# Substitutions in a minibinder against a family 2 GPCR domain protein

The starting design was a 68-residue minibinder, modelled with three helices and a long loop lying across its target, a G-protein coupled receptors family 2 profile 1 domain-containing protein from Episquamata. The structures, like each change in binding, were predicted by computation and never checked by measurement.

Target, possibly one domain of the protein: LPYRPARLFEIDLARLRRGFLFFQKSQFSFPSLKQQWEEYRLQCLEYLREAPPLAPEGKFCNRTFDNYVCWPDGIPGTYVNMSCPWYLPTAVPGKVYRFCTLEGTWLLEENSTNPWRNISECMAPDEVSGQQIFSTAA

Starting design: LLAEFAPFFSRRQLRQIAREAESPEEAYEFLRMVFGHFSGPPAPPPAGMSAAGRQAEEWFRRRRRRRQ

This is the structural model for those sequences.
């Protein structure tokens, strides 16, 4: 077992070695994007199956993967946040948000069956429209 | 049309995706699946990471098993 999938372990190590992670991200390709997304998905699925429940008693919002980010169990009446998913081509410090209602259900968008989520902190900052993306306020 | 994914990609990256996909449909369907529903009203930022988020991110950082 002299080697391991570099994708998962290098991402963990690269938080301490920002230069190496940056070099990996600057080599963007569509196959690499798909591969990193698939790695994220597999890691999420293991989490969903194996992680202990945060609140095993009472109502809570169920953990899930929504094809974009891995959501943990939610405590009713709270926002739940996760770091921007690491497969994004631009490393952006930020968080994605959902809200778990008092009934133990993910808050939905108005007139929709889609859960509300705020991903504005994870958008690409410079290449899209320059400064306007950062000026969008809550 | 991949332009709708501009919030996540530069123009150069979108052109590269279009070039590298086996077909325009493959690229569109993948990006739509992952990024097709984004942004909602801004939420008040909570202080720090939620407890559920901390637990999840700690789990992701632990090495569970190497792929072989």
């Amino acid at each position: 077992l002299p080697y391991r999938p570099a994708r998962l372990f290098e991402i963990d190590l690269a938080r301490l070695r920002r230069g190496f992670l940056f070099f990996q991200k600057s080599q963007f390709s569509f196959p690499s994007l798909k591969q990193q997304w698939e790695e994220y998905r597999l890691q999420c699925l293991e989490y969903l199956r194996e992680a202990p429940p945060l609140a095993p008693e009472g109502k809570f919002c169920n953990r899930t993967f929504d094809n974009y980010v891995c959501w943990p169990d939610g405590i009713p009446g709270t926002y739940v946040n996760m770091s921007c998913p690491w497969y994004l081509p631009t490393a952006v410090p930020g968080k994605v948000y959902r809200f778990c209602t008092l009934e133990g259900t993910w808050l939905l968008e108005e007139n929709s069956t889609n859960p509300w989520r705020n991903i504005s902190e994870c958008m690409a900052p410079d290449e899209v429209s320059g400064q306007q993306i950062f000026s969008t306020a809550a | 049309l991949l332009a709708e994914f501009a919030p996540f990609f530069s123009r150069r990256q979108l052109r590269q995706i279009a070039r590298e996909a086996e077909s325009p449909e493959e690229a569109y369907e993948f990006l739509r699946m992952v990024f097709g529903h984004f942004s909602g009203p801004p939420a008040p930022p909570p202080a720090g990471m939620s407890a559920a988020g901390r637990q999840a991110e700690e789990w992701f950082r632990r090495r569970r098993r190497r792929r072989q």

The binder's first two helices covered a hydrophobic patch around target F28, F30, L33 and W37. Its N-terminal loop lay near target I119 and M123, its long loop ran past the strand carrying target Y79 and N81, and its third helix rested on target Y47, P72 and M82. This design served as the first lead.

## H37N+G40W

In the long loop, binder H37 touched target N114 and hydrogen-bonded to R117 through its backbone, while binder G40 had no steady partner. Predicted binding was essentially unchanged. Both new residues only grazed the target, the pose shifted, and binder A43 left target Y79 and W116.

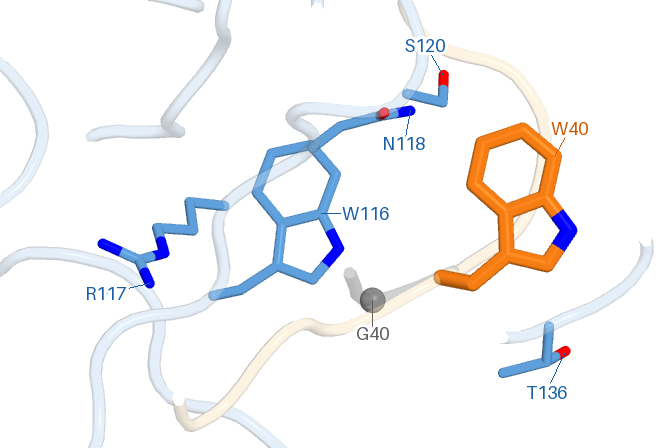
G40W near target W116, R117 and T136, with the old residue gray, the new one orange and the target's residues blue. Throughout, dashed lines are the polar contacts of just the one model drawn; the text follows the consensus of the predictions, so the two can differ.

## P7G+R61K

Binder P7 lay against target M123 and shared a backbone hydrogen bond with A124; binder R61, in the third helix, had no lasting contact. The variant was predicted to bind about as well. Glycine lost the packing but kept the bond, suggesting that the proline ring was dispensable, and lysine stayed unengaged.

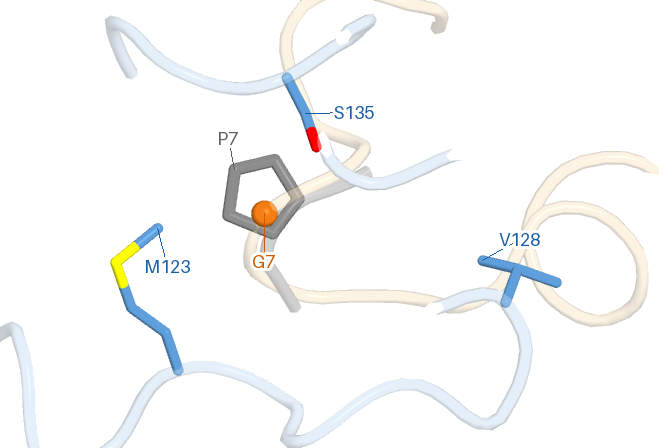
P7G beside target M123, V128 and S135.

## E20D

E20, in the binder's first helix, touched target S29 and P31 and hydrogen-bonded to the backbone of target F30. Shortening it was computed to be neutral. Aspartate preserved those contacts, so either acid apparently reached.

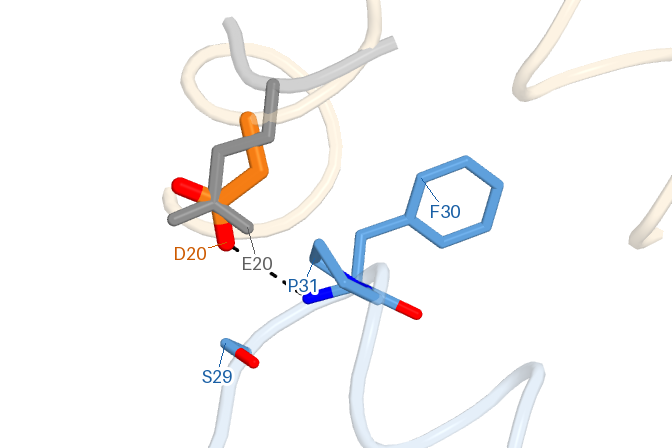
E20D with target S29, F30 and P31.

## A27M

Binder A27 rested on target F30 from the second helix. The substitution brought no real predicted change. Methionine merely brushed the ring, its extra length evidently finding nothing to fill.

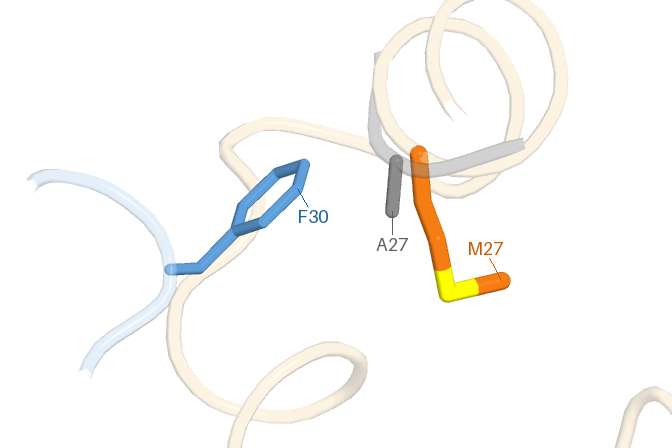
A27M next to target F30.

## A56K+R63N

In the third helix, binder A56 sat against target Y47, P72 and M82, whereas binder R63 had no steady partner. The pair gave a predicted gain and became the current lead.

Lysine kept alanine's partners, added target C70 and hydrogen-bonded to target Y40. Nearby, binder W59 gained target A51, and binder F60 exchanged target M82 for Y40. Lysine can lay its hydrocarbon stem along a greasy surface while its amine reaches a polar group. That was a plausible explanation, since N63 hardly touched target Q43, but neither substitution was tried alone.

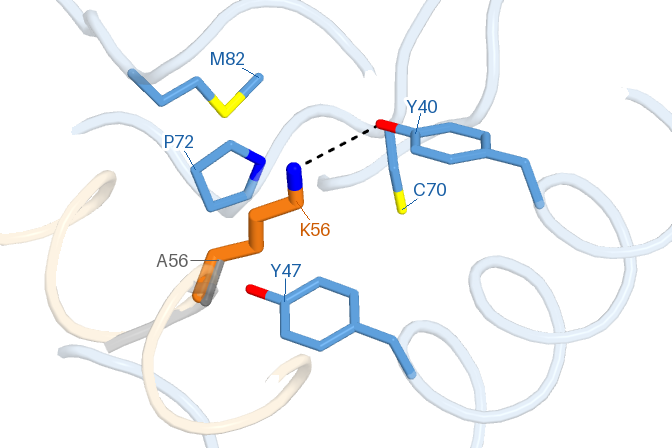
A56K among target Y40, Y47, C70, P72 and M82.

## H37Q

In the current lead, binder H37 held target R117 through a backbone hydrogen bond. Predicted binding stayed level. Glutamine kept the bond, as expected for a contact that does not use the side chain.

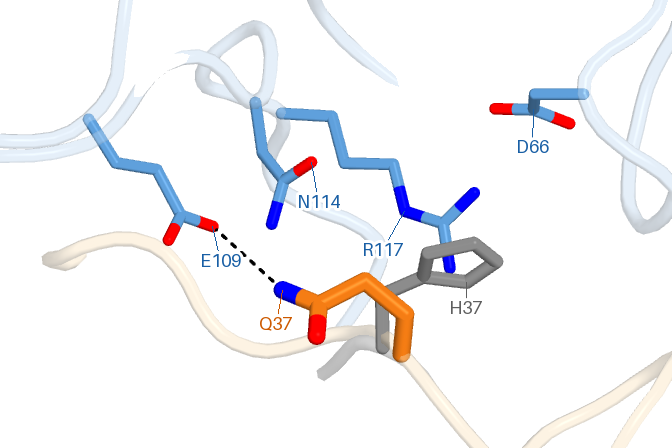
H37Q near target E109, N114 and R117.

## P7A+F8W+P45A

Binder P7 contacted target M123 and A124, binder F8 lay on target I119 and M123, and binder P45, in the long loop, skimmed target Y97. Predicted binding was stronger, and all three were carried forward.

Tryptophan retained phenylalanine's partners and extended to target Y68, L88 and C122. A7 preserved proline's contacts, and A45 settled against target Y97. The larger ring probably filled a hydrophobic hollow more completely, although its share could not be separated from that of the alanines.

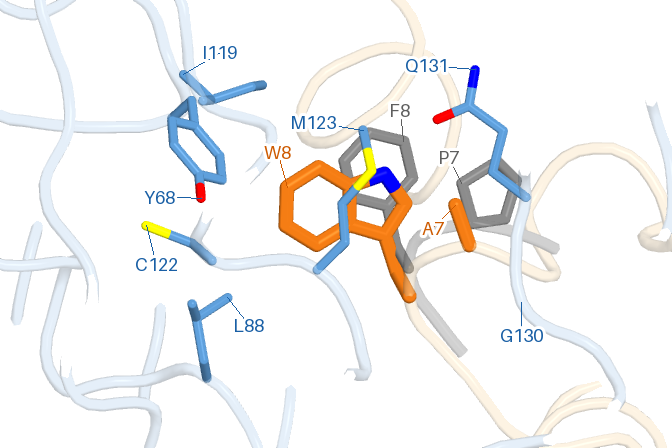
F8W and P7A with target Y68, L88, I119, C122 and M123.

## F38R+M49P

Both sites were in the binder's long loop, where F38 leaned on target M123 and M49 lightly touched target N81, S83 and K95. Together the substitutions were computed to make little difference, so the lead stood. Arginine grazed target E109, R117 and I119, and proline only N81. Binder A45 and P46 lost their packing on target Y97 and Y79, respectively.

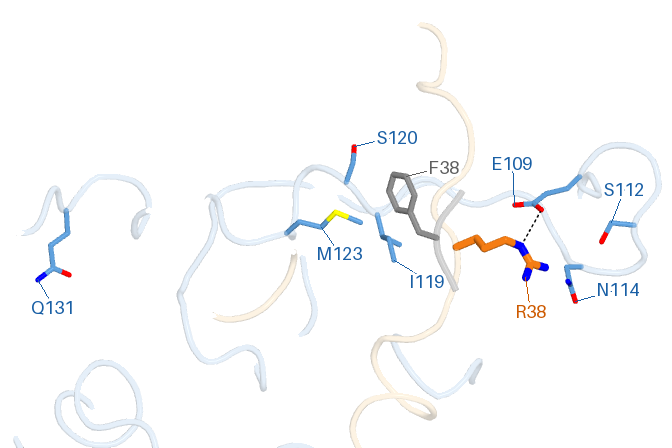
F38R near target E109, I119 and M123.

## K56F+W59R

Binder K56 hydrogen-bonded to target Y40 and lay along Y47, C70, P72 and M82; binder W59 covered target E46, Y47 and A51. This variant was predicted to bind worse. Phenylalanine gave up the hydrogen bond and target P72. Arginine stayed on target Y47 and formed a salt bridge with E50, but left E46 and A51. The new charge pair apparently could not repay the lost contacts, though either substitution might have been responsible.

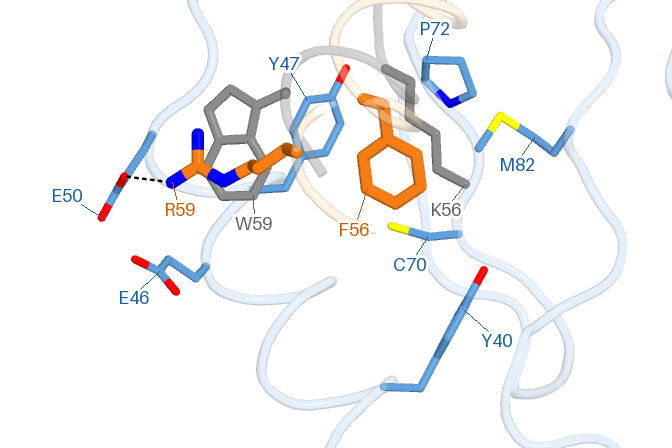
K56F and W59R with target Y40, Y47, E50 and P72.

## M33E

From the second helix, binder M33 touched target W37 and N67. The result was neither a predicted gain nor a loss. Glutamate left the tryptophan and scarcely reached N67. Elsewhere, binder S39 and P41 gained hydrogen bonds involving target I119 and W116, which may have compensated.

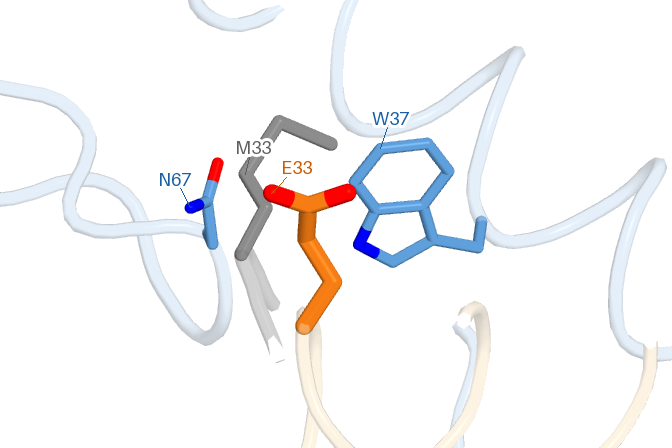
M33E beside target W37 and N67.

## E26N+F30L+M49L

Binder E26 formed a salt bridge with target K34, binder F30 nestled among target F30, L33, K34 and W37, and binder M49 had only light contacts around target N81. The combination was computed to be unfavorable. The salt bridge vanished and L30 no longer reached target L33, while L49 packed against target M82 and K95. A looser hold by the second helix was a likely cause, though no single substitution was isolated.

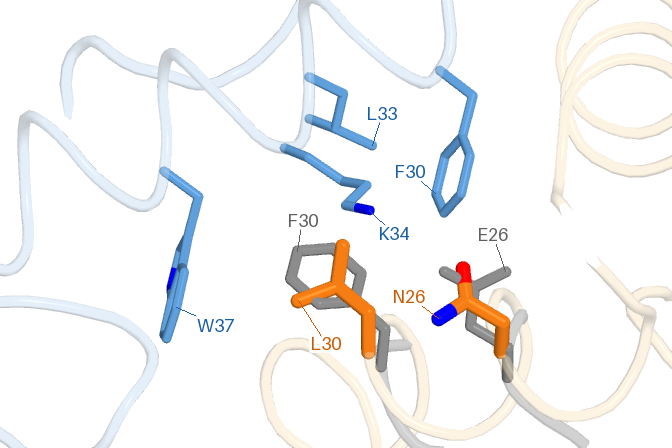
F30L and E26N facing target F30, L33, K34 and W37.

## I17L+M49Y

In the first helix, binder I17 lay on target F28 and F30; binder M49 still skimmed target N81, S83 and K95. Predicted binding was much weaker. Leucine kept both partners, and tyrosine only brushed target N81 and K95. Binder E20 lost target P31, A45 lost target Y97, and E57 lost a hydrogen bond to target S83. These scattered changes did not clearly explain so large a drop.

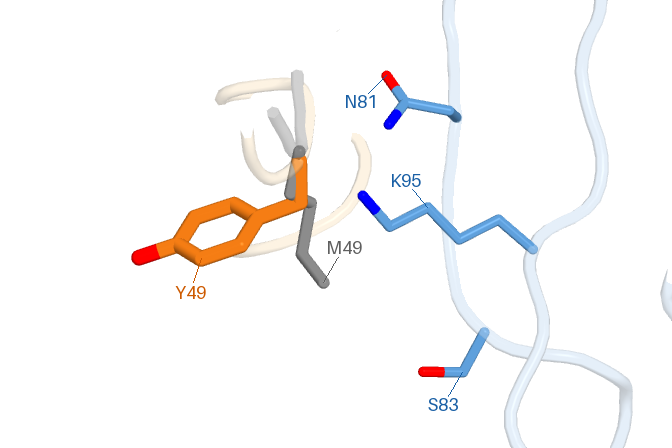
M49Y near target N81, S83 and K95.

## F38R

Binder F38, resting on target M123, was now replaced on its own. The substitution was computed to be favorable and joined the current lead.

Arginine itself barely met target E109 and R117. However, binder S39 now hydrogen-bonded to the backbones of target I119 and S120, and the backbone of binder P41 to target W116. The loop may have seated better, although some of these bonds had also appeared with M33E without benefit. The comparison with F38R+M49P suggested that proline had cancelled the predicted gain there.

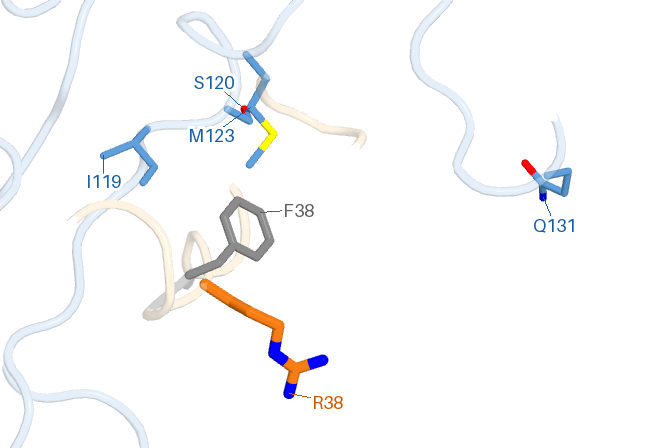
F38R with target I119, S120, M123 and Q131.

## H37Y+A52Q+W59Y

Binder H37 made its backbone bond to target R117, binder A52 touched target P72 from the third helix, and binder W59 covered target E46, Y47 and A51. A predicted loss followed.

Y37 added packing on target N114 and R117 and a hydrogen bond to the P115 backbone. Q52 reached target I75, and Y59 traded target E46 for a hydrogen bond to E50. Meanwhile the binder's long loop lost contacts with target S120, Y79 and N81. Those losses, or the smaller ring at position 59, may have outweighed the additions.

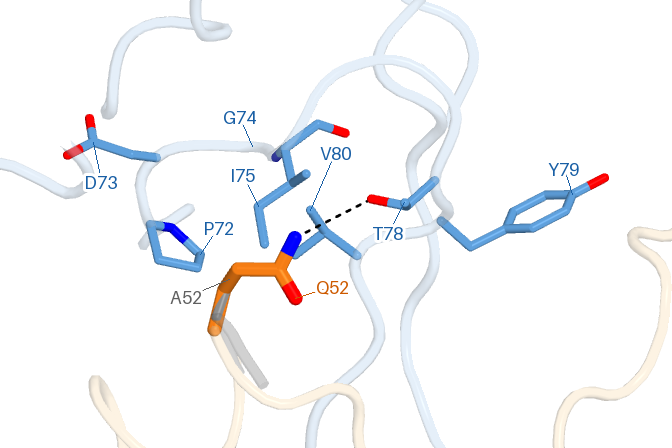
A52Q near target P72, D73 and I75.

## F30M+M49E+E57Q

Binder F30 sat among target F30, L33, K34 and W37, binder M49 now packed on target M82 and K95, and binder E57 hydrogen-bonded to target S83. The variant was predicted to bind far worse. It could not be placed reliably on the target, so no new contacts could be read. Disturbing three separate footholds at once may have been too much.

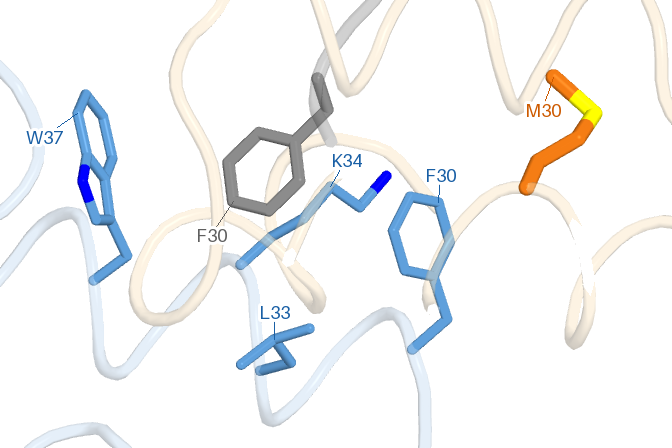
F30M with target F30, L33, K34 and W37, the variant overlaid on the earlier design's pose.

## M33R

Binder M33 still touched target W37 and N67. Predicted binding held steady, and the lead was kept. Arginine retained both partners, presumably through its long stem. With M33E also neutral, the position seemed indifferent to charge.

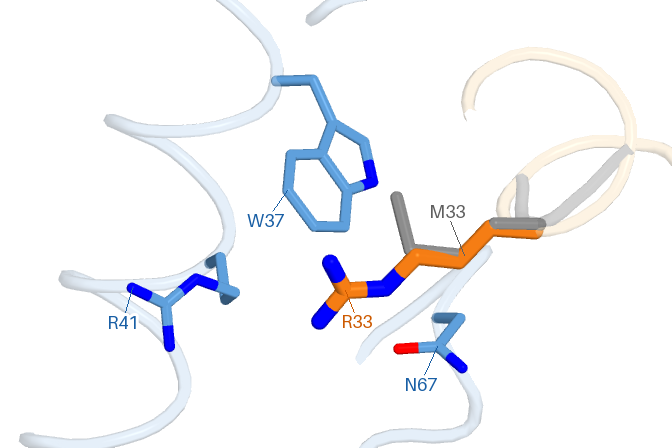
M33R beside target W37, R41 and N67.

## The final design

The best design carried P7A+F8W+F38R+P45A+A56K+R63N. It was predicted to bind far better than the start, with a confidently modelled interface.

Final design: LLAEFAAWFSRRQLRQIAREAESPEEAYEFLRMVFGHRSGPPAPAPAGMSAAGRQKEEWFRRNRRRRQ

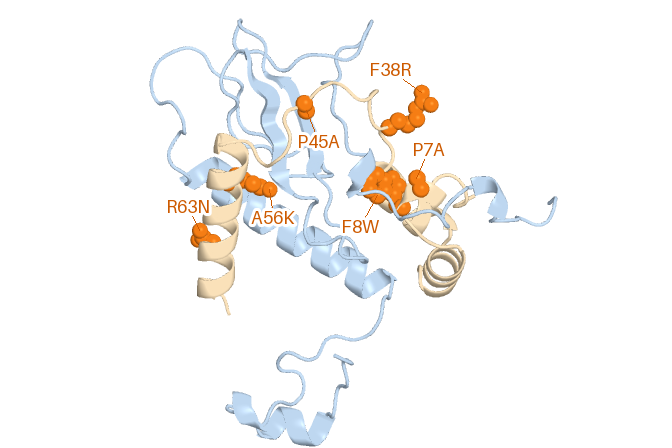
The whole final complex, with the target pale blue, the binder pale orange and the side chains that differ from the start as orange spheres.

## What this target wants

The predictions favored large aromatics at three binder sites: W8 against target Y68, I119 and M123; F30 against target F30, L33 and W37; and W59, alongside F60, against target Y47. They also favored a long, polar-tipped side chain at binder 56, reaching target Y40. These preferences were inferred from combined substitutions. Only arginine at binder 38 gave a predicted gain alone, apparently by helping the loop meet the target backbone around I119 and S120.

The predictions argued for keeping binder I17 on the target's F28 and F30, binder E26 opposite target K34, and binder E57 on target S83. Binder M49 was also best left alone, since no variant replacing it improved on the lead. Binder positions 20, 27, 33 and 37 tolerated the single substitutions tried. The main thing to avoid was trading aromatic packing at binder 30 or 59 for smaller or more polar side chains: every such variant showed a predicted loss, even when it gained a salt bridge or hydrogen bond.